# Mutating an antibody Fv against a bacterial SCP orthologue domain

The starting design was an antibody Fv set against a bacterial SCP orthologue domain-containing protein.

Target sequence: MPARLKVLTAAELESADTKARVKHYLAVLETRAPGKSVEVRVPPFAAVQAIPGVRHTRGTPPAVVETDAETWLAVATGRTTWAEAVDSGKVAASGERTDLTPYLPLTEGTAP

Starting design: VH: QITLKESGPTLVKPTQTLTLTCTFSGFSHGDNIMDASWIRQPPGKALEWLASIIHNNEIFYNPSLKSRLTVTKDTSKNQVVLTMTNMDPVDTATYYCARRMSMSFAYWGQGTLVTVSS VL: DIQMTQSPSSLSTSVGDRVTITCRASQDVEEDLAWYQQKPGKAPKLLIYDADRLRSGVASRFSGSGSGTDFTFTISSLQPEDVATYFCQQTDDLPWTFGQGTKLEIK

Folding the sequences together gives this model.
């Protein structure tokens, strides 16, 4: 299945507002780690299903990660580690495979 | 499976403050995320989103009603509370609490009809 | 605010018929569009999210399509239990807004 969200080019990202930046890094995660085992939500802007899983889940995945835009952008760009964000209570993680550390930061390998 | 239930008064007088409580139950295997939204539906009319609170307590309010709304969350009681000031007969509606899947409202309480009249 | 306009406002058709309901947004909402079913006295039920993704446990006769400003909801073969009001919701920008609904009846 192709990724739902679009990865921005460097030029597009340079002029992007918060909403577009949030969507961009969610798209990078979806591309880097395709799957449906984890729903990553960043209200009010967007959500994506990502991360490979051993179980095939129809519809809503059993695991959820939820955070605000500021925190998402901080972990996505490497300004804050995943562990720091979780320990501060800014990230809610429920279910399996919700540790996103292996995929972060999302700035490396930015698509054209 | 998660369920939501609204509770509070069904009749209020104009100018009074409405307080509604959404109680979560049925959390399962690692699913303890407590996000809630308040949505109302006047009889025979479209749904109107009022407010949402996410797990880390950031709150988003409908700008048209923001001055009248307050949302609080008590995780120890599994409750989210909506307060709406200065009620008017046009605020008569069924009030729902809901929980998101993706960015959409997948889990709803049964709703409670609130009538505002003298 | 993004206005959501549904068409038709009501529809009466026969069991087995294909039903098509449209939703138009006043501005580009990408694919950030949900469809709900609501029966009298009941809370809404989410059927379709992200324009075309079927919620788990929802019958395969329901589908959605579209992007941008024009969206379509389809019931491939109407069943008696599908009598309800159907409405769309954009999830692109605050405040999140709903269509006024399409009342579906059986002849």

Binder residues are marked HC (heavy chain) or LC (light chain) and numbered sequentially along each chain, not by an antibody scheme. Unmarked residues belong to the target. Every structure and outcome here was predicted by computer, and none was tested experimentally.

In the starting model, HC F60, HC M103, LC L94 and LC W96 gathered around the target loop containing P43 and P44. CDR-H1 lay against the strand residues V64, A92 and S94, while HC D35 paired with R41 and HC R100 with E66. Acidic light-chain residues faced the basic R4, K19 and K23. Each mutant was built on and compared with the working design, meaning the best one so far.

## 1. HC S102H and LC L94Y

HC S102, in CDR-H3, made a backbone hydrogen bond to E39, and LC L94, in CDR-L3, rested against P44. The mutant came out far behind in the prediction.

The histidine kept the backbone bond and added a hydrogen bond to Q49, but the tyrosine found no lasting contact. R4 lost its salt bridges to LC D32 and LC D50 and gained one to LC D52. The losses at P44 and R4 may have outweighed the gains.

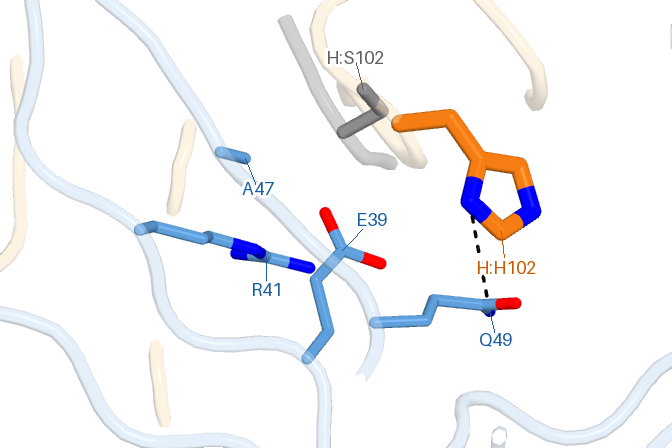
HC S102H near target E39, R41, A47 and Q49, with the old side chain gray, the new one orange and target residues blue. Dashes in these pictures mark polar contacts in a single prediction; only those that persist from model to model count as bonds in the text.

## 2. HC D35G and LC E30Y

Both original residues formed salt bridges, HC D35 in CDR-H1 with R41 and LC E30 in CDR-L1 with K23. The aspartate also sat near the like-charged E66. With the mutations, the modelled interaction got weaker.

Neither replacement held a contact, and the binder shifted, drawing HC I33 off V64 and S94. New contacts from HC M34 and LC D93 apparently could not make up for the missing charge pairs.

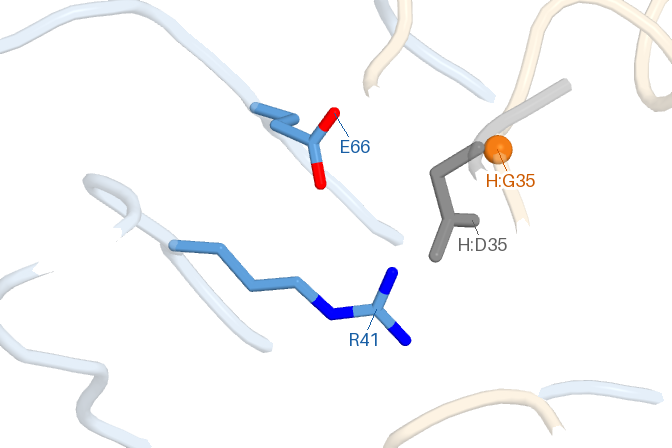
HC D35G beside target R41 and E66.

## 3. HC N56W, LC E30N and LC R53L

HC N56, in CDR-H2, hydrogen-bonded to D68, LC E30 paired with K23, and LC R53, in CDR-L2, lay against R4 despite their shared charge. This combination was strongly disfavored by the calculation.

The tryptophan spread over E66, T67, D68, V91 and A92, but the asparagine only grazed K23 and the leucine left R4. HC H55 also lost its backbone bond to E66. Added surface contact was probably a poor exchange for specific polar pairings.

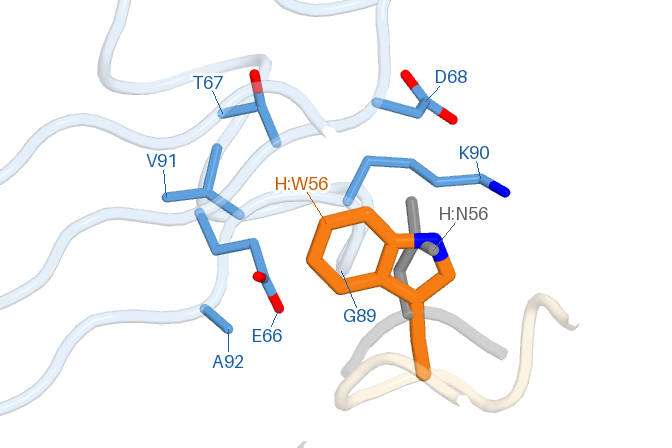
HC N56W with target E66, T67, D68, V91 and A92.

## 4. HC I33H and LC D50E

HC I33, in CDR-H1, covered V64, A92 and S94, while LC D50, in CDR-L2, formed a salt bridge with R4. The mutant underperformed in silico.

The histidine retained V64 and S94 but lost A92. The glutamate hardly engaged R4, which also traded LC D32 for LC D52. Even a mutation that conserves charge can spoil a salt bridge's geometry, and that may have contributed here.

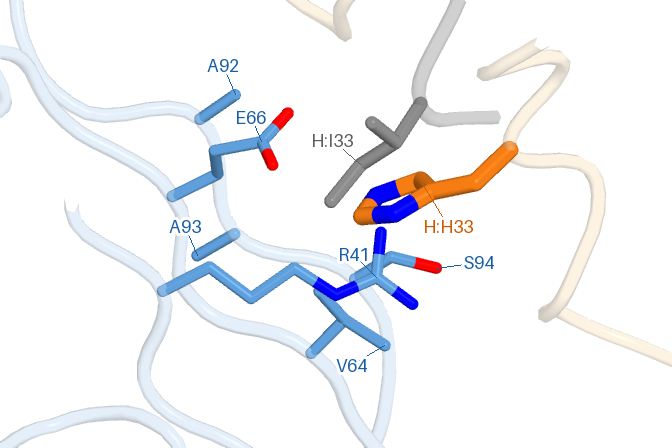
HC I33H among target V64, A92 and S94.

## 5. HC G30S and HC M101D

The backbone of HC G30, in CDR-H1, bonded to S94, and HC M101, in CDR-H3, just brushed E39. The pair came out behind in the prediction.

The serine made only marginal contact with S94. The aspartate paired with R41 but sat near the acidic E39, and HC D35 lost its own bridge to R41. The new charge therefore seemed to displace an existing interaction while adding repulsion.

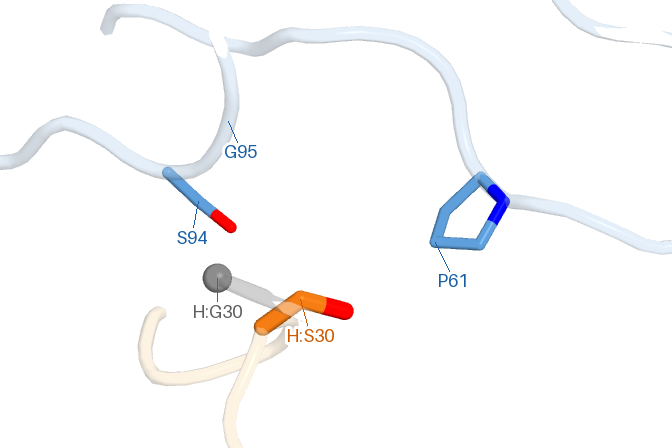
HC G30S near target P61, S94 and G95.

## 6. HC M34R and HC R100A

HC M34, in CDR-H1, had no stable contact. HC R100, in CDR-H3, paired with E66, leaned on P43 and made a backbone bond to R41. The mutant outperformed the starting design in silico and became the working design.

HC R34 took over the E66 salt bridge and packed against V64, although it lay near the positive R41. The alanine scarcely met R41, which now bonded to the backbone of HC S102. HC G30 and HC I33 gave up strand contacts. Reaching E66 from CDR-H1 may have let CDR-H3 settle better, but neither mutation was tested alone.

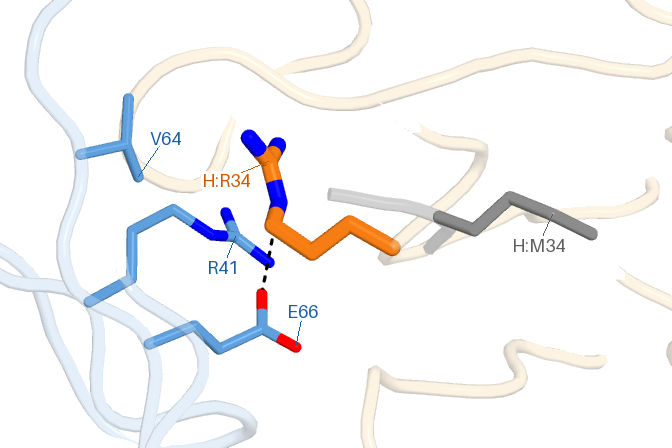
HC M34R with target R41, V64 and E66.

## 7. HC H29P and HC M101K

HC H29, in CDR-H1, made no consistent contact, and HC M101 still only skimmed E39. The modelled interaction was essentially unchanged, so the working design stayed.

The proline remained out of contact. The lysine formed a salt bridge with E39, while HC N56 lost its hydrogen bond to D68. These changes may have cancelled, and a salt bridge often yields little once its charges have shed water.

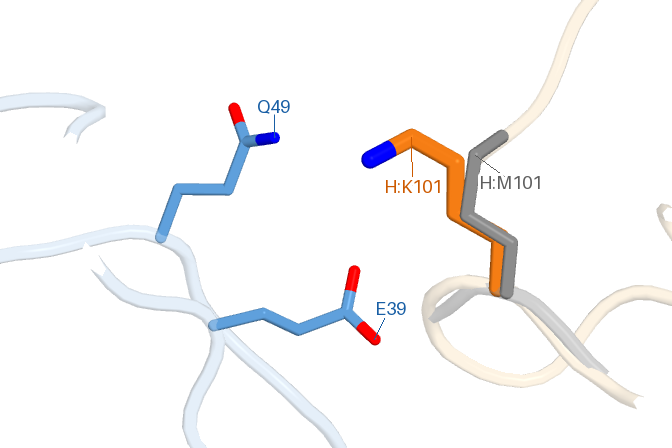
HC M101K beside target E39 and Q49.

## 8. HC R34G and HC M103L

HC R34 engaged V64 and E66, and HC M103, in CDR-H3, lay across P43, P44, A46 and A47. The modelled interaction became much weaker.

The glycine had no firm contact, and the leucine kept only A46. The bonds from HC S102 to R41 and from HC H55 to the K90 backbone also disappeared. Branched leucine perhaps could not follow this surface as flexible methionine did, though its effect was inseparable from the loss of the arginine.

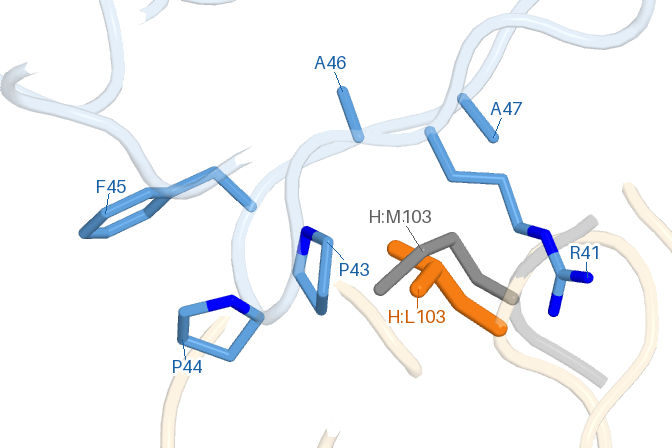
HC M103L against target P43, P44, F45, A46 and A47.

## 9. HC N56D and LC E30R

HC N56 hydrogen-bonded to D68, and LC E30 formed a salt bridge with K23. The mutant underperformed in silico by a wide margin.

The binder could not be placed reliably, so no new contacts could be read. Judging from the earlier pose, repulsion was a plausible cause, since the mutations would put an acid beside D68 and a base beside K23.

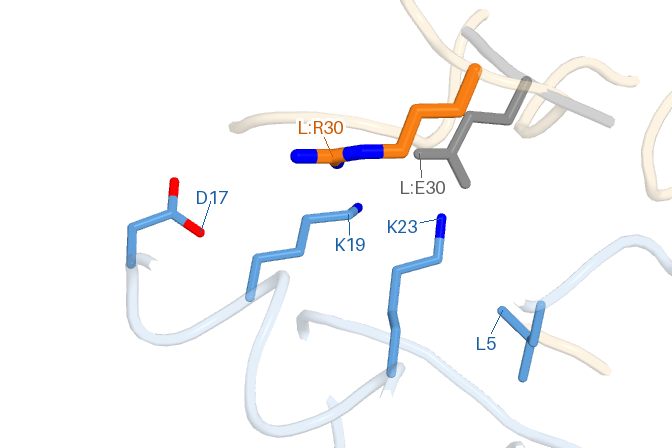
LC E30R with target K19 and K23.

## 10. HC H29P, HC S102M and LC R55Q

HC S102 bonded through its backbone to E39 and R41. Neither HC H29 nor LC R55, in CDR-L2, had a regular partner on the target. The calculation favored this mutant, and all three mutations entered the working design.

The methionine preserved the backbone bonds and packed against E39, A47, V48 and Q49. The proline and glutamine made no lasting contacts, and LC D32 lost its bridge to R4. Fuller packing on the target's strands offered one explanation, although indirect effects of the other mutations could not be excluded.

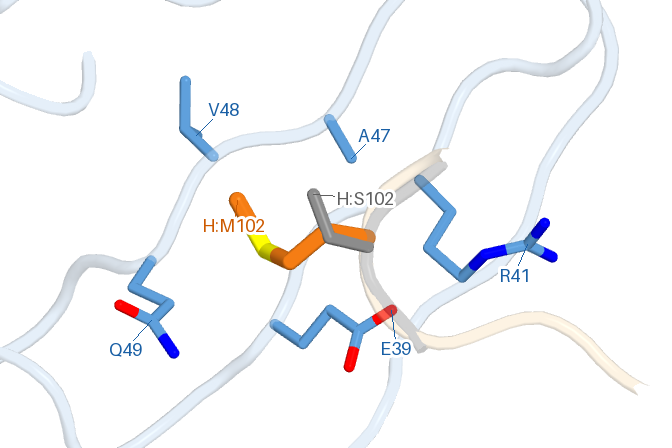
HC S102M among target E39, R41, A47, V48 and Q49.

## 11. LC D32N and LC W96Y

LC D32, in CDR-L1, paired with K23, and LC W96, in CDR-L3, sat against P44. The mutant came out about level in the prediction and was not kept.

The asparagine barely reached K23, whereas the tyrosine hydrogen-bonded to the P44 backbone. LC E31 and LC D50 gained contacts with R4, and HC N56 lost its bond to D68. Gains and losses appeared to balance.

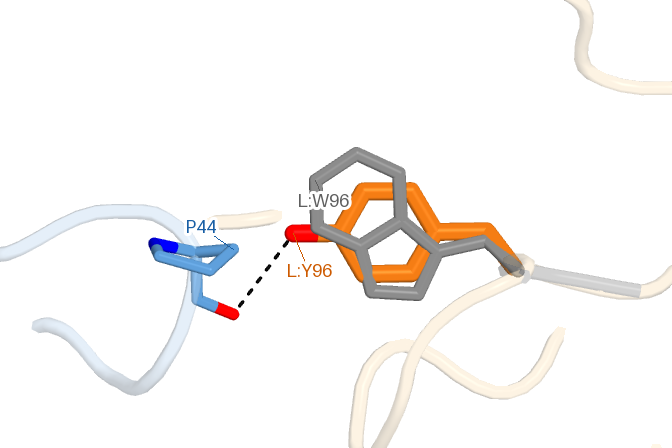
LC W96Y next to target P44.

## 12. HC D35N and LC D92Y

HC D35 paired with R41, close to E66. LC D92, in CDR-L3, formed salt bridges with K19 and K23 and a backbone bond to K19. The calculation heavily disfavored the mutant.

No dependable binding arrangement emerged. Both mutations removed an acid facing basic target residues, so the loss of charge pairs that oriented the binder was a likely cause. Which mattered more remained unknown.

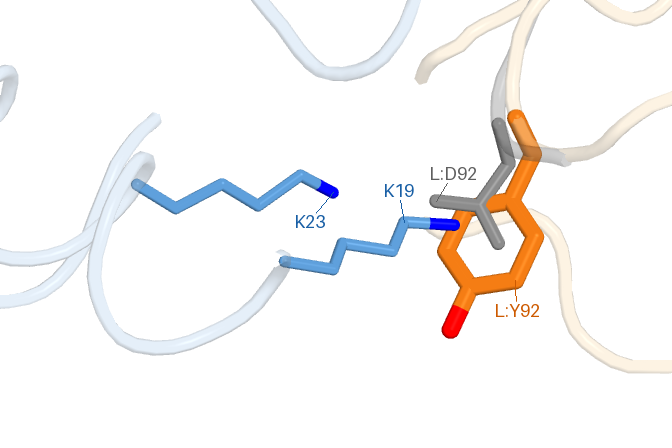
LC D92Y with target K19 and K23.

## 13. HC R34D and LC D32Q

HC R34 touched V64 and paired with E66 near R41, while LC D32 paired with K23. The mutant performed about as well as the working design in silico and was not adopted.

The aspartate made no persistent contact, but HC I33 regained V64 and A92, and HC N32 bonded to the A93 backbone. The glutamine hydrogen-bonded to K23 and the F45 backbone and touched A46. These gains may have compensated, suggesting that HC R34 was replaceable.

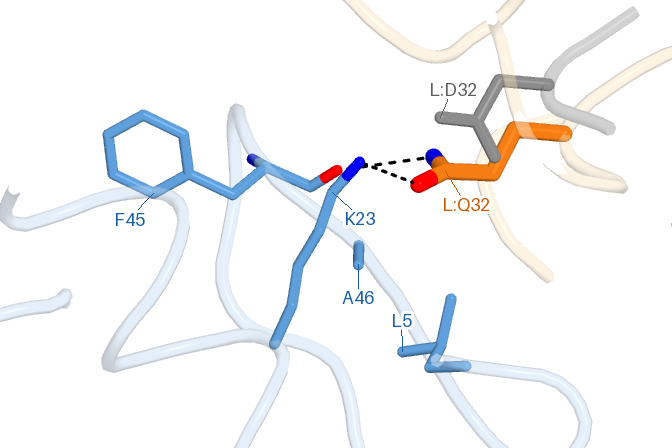
LC D32Q near target K23, F45 and A46.

## 14. HC R34D and HC M101H

The same reversal at HC R34, the partner of V64 and E66, was combined with a mutation of HC M101, which lightly touched E39. This mutant fell behind the working design in the prediction.

The aspartate again found no partner. The histidine hydrogen-bonded to E39 and the HC A100 backbone bonded to R41, but HC R99 now sat near that like charge. Without the compensating contacts of mutant 13, losing the E66 bridge may have cost more.

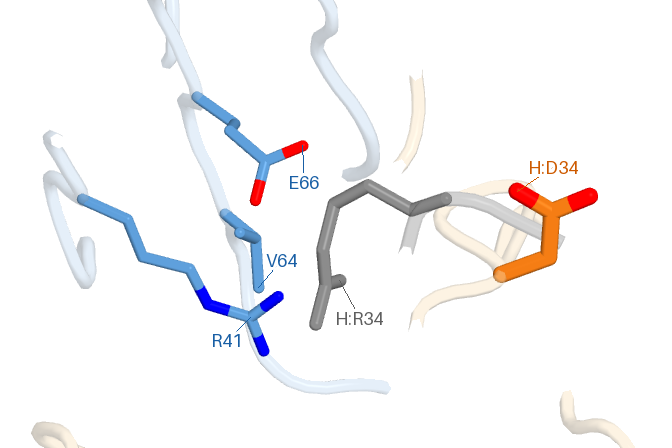
HC R34D with target R41, V64 and E66.

## 15. HC E58Q and HC A106G

HC E58, in CDR-H2, lay near the like-charged D68, and HC A106, in CDR-H3, had no sustained contact. The modelled interaction got stronger, and both mutations were kept.

The glutamine only brushed D68, and the glycine stayed out of contact. No new bond explained the gain. Relief of repulsion was a reasonable inference, though the glycine might also have altered how CDR-H3 sat.

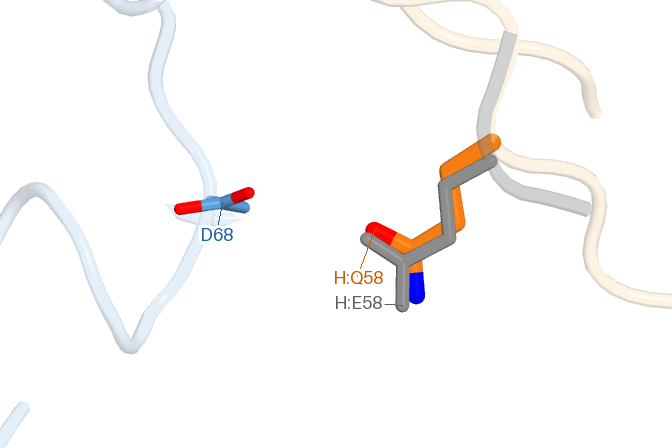
HC E58Q beside target D68.

## The resulting design

Mutant 15 was the best overall and came out far ahead of the start, with a confidently predicted interface. It carried HC H29P, HC M34R, HC E58Q, HC R100A, HC S102M, HC A106G and LC R55Q.

Final design: VH: QITLKESGPTLVKPTQTLTLTCTFSGFSPGDNIRDASWIRQPPGKALEWLASIIHNNQIFYNPSLKSRLTVTKDTSKNQVVLTMTNMDPVDTATYYCARAMMMSFGYWGQGTLVTVSS VL: DIQMTQSPSSLSTSVGDRVTITCRASQDVEEDLAWYQQKPGKAPKLLIYDADRLQSGVASRFSGSGSGTDFTFTISSLQPEDVATYFCQQTDDLPWTFGQGTKLEIK

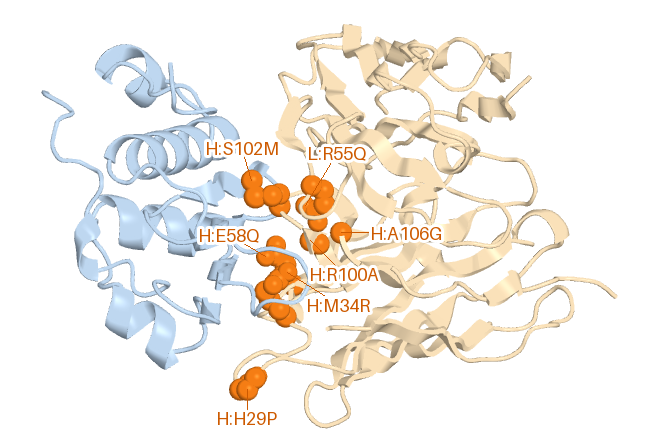
The whole final complex, with the target pale blue, the binder pale orange and side chains that differ from the start as orange spheres.

## What this target wanted from a binder

Because mutations always came in groups, the preferences at single positions remained inferences. The predictions favored nonpolar cover from P43 to Q49: flexible methionines at HC 102 and HC 103, aromatic rings at HC 60 and LC 96, and aliphatic side chains at HC 54 and LC 94. Backbone bonds from HC 102 to E39 and R41 accompanied this packing.

Around it, they favored complementary charge, with acids at LC 30 and LC 92 for the K19 and K23 patch and aspartates at LC 50 for R4 and HC 35 for R41. LC 32 tolerated neutral amides. Arginine at HC 34 suited E66 but was dispensable in one combination. Near E66 and D68, the preferred design used polar side chains, namely HC H55, HC N56 and HC Q58.

The calculations argued against combinations that placed acids beside D68 or E39, stripped the charge from HC D35, LC E30 or LC D92, or traded fitted contacts at HC 56 and LC 94 for bulky rings.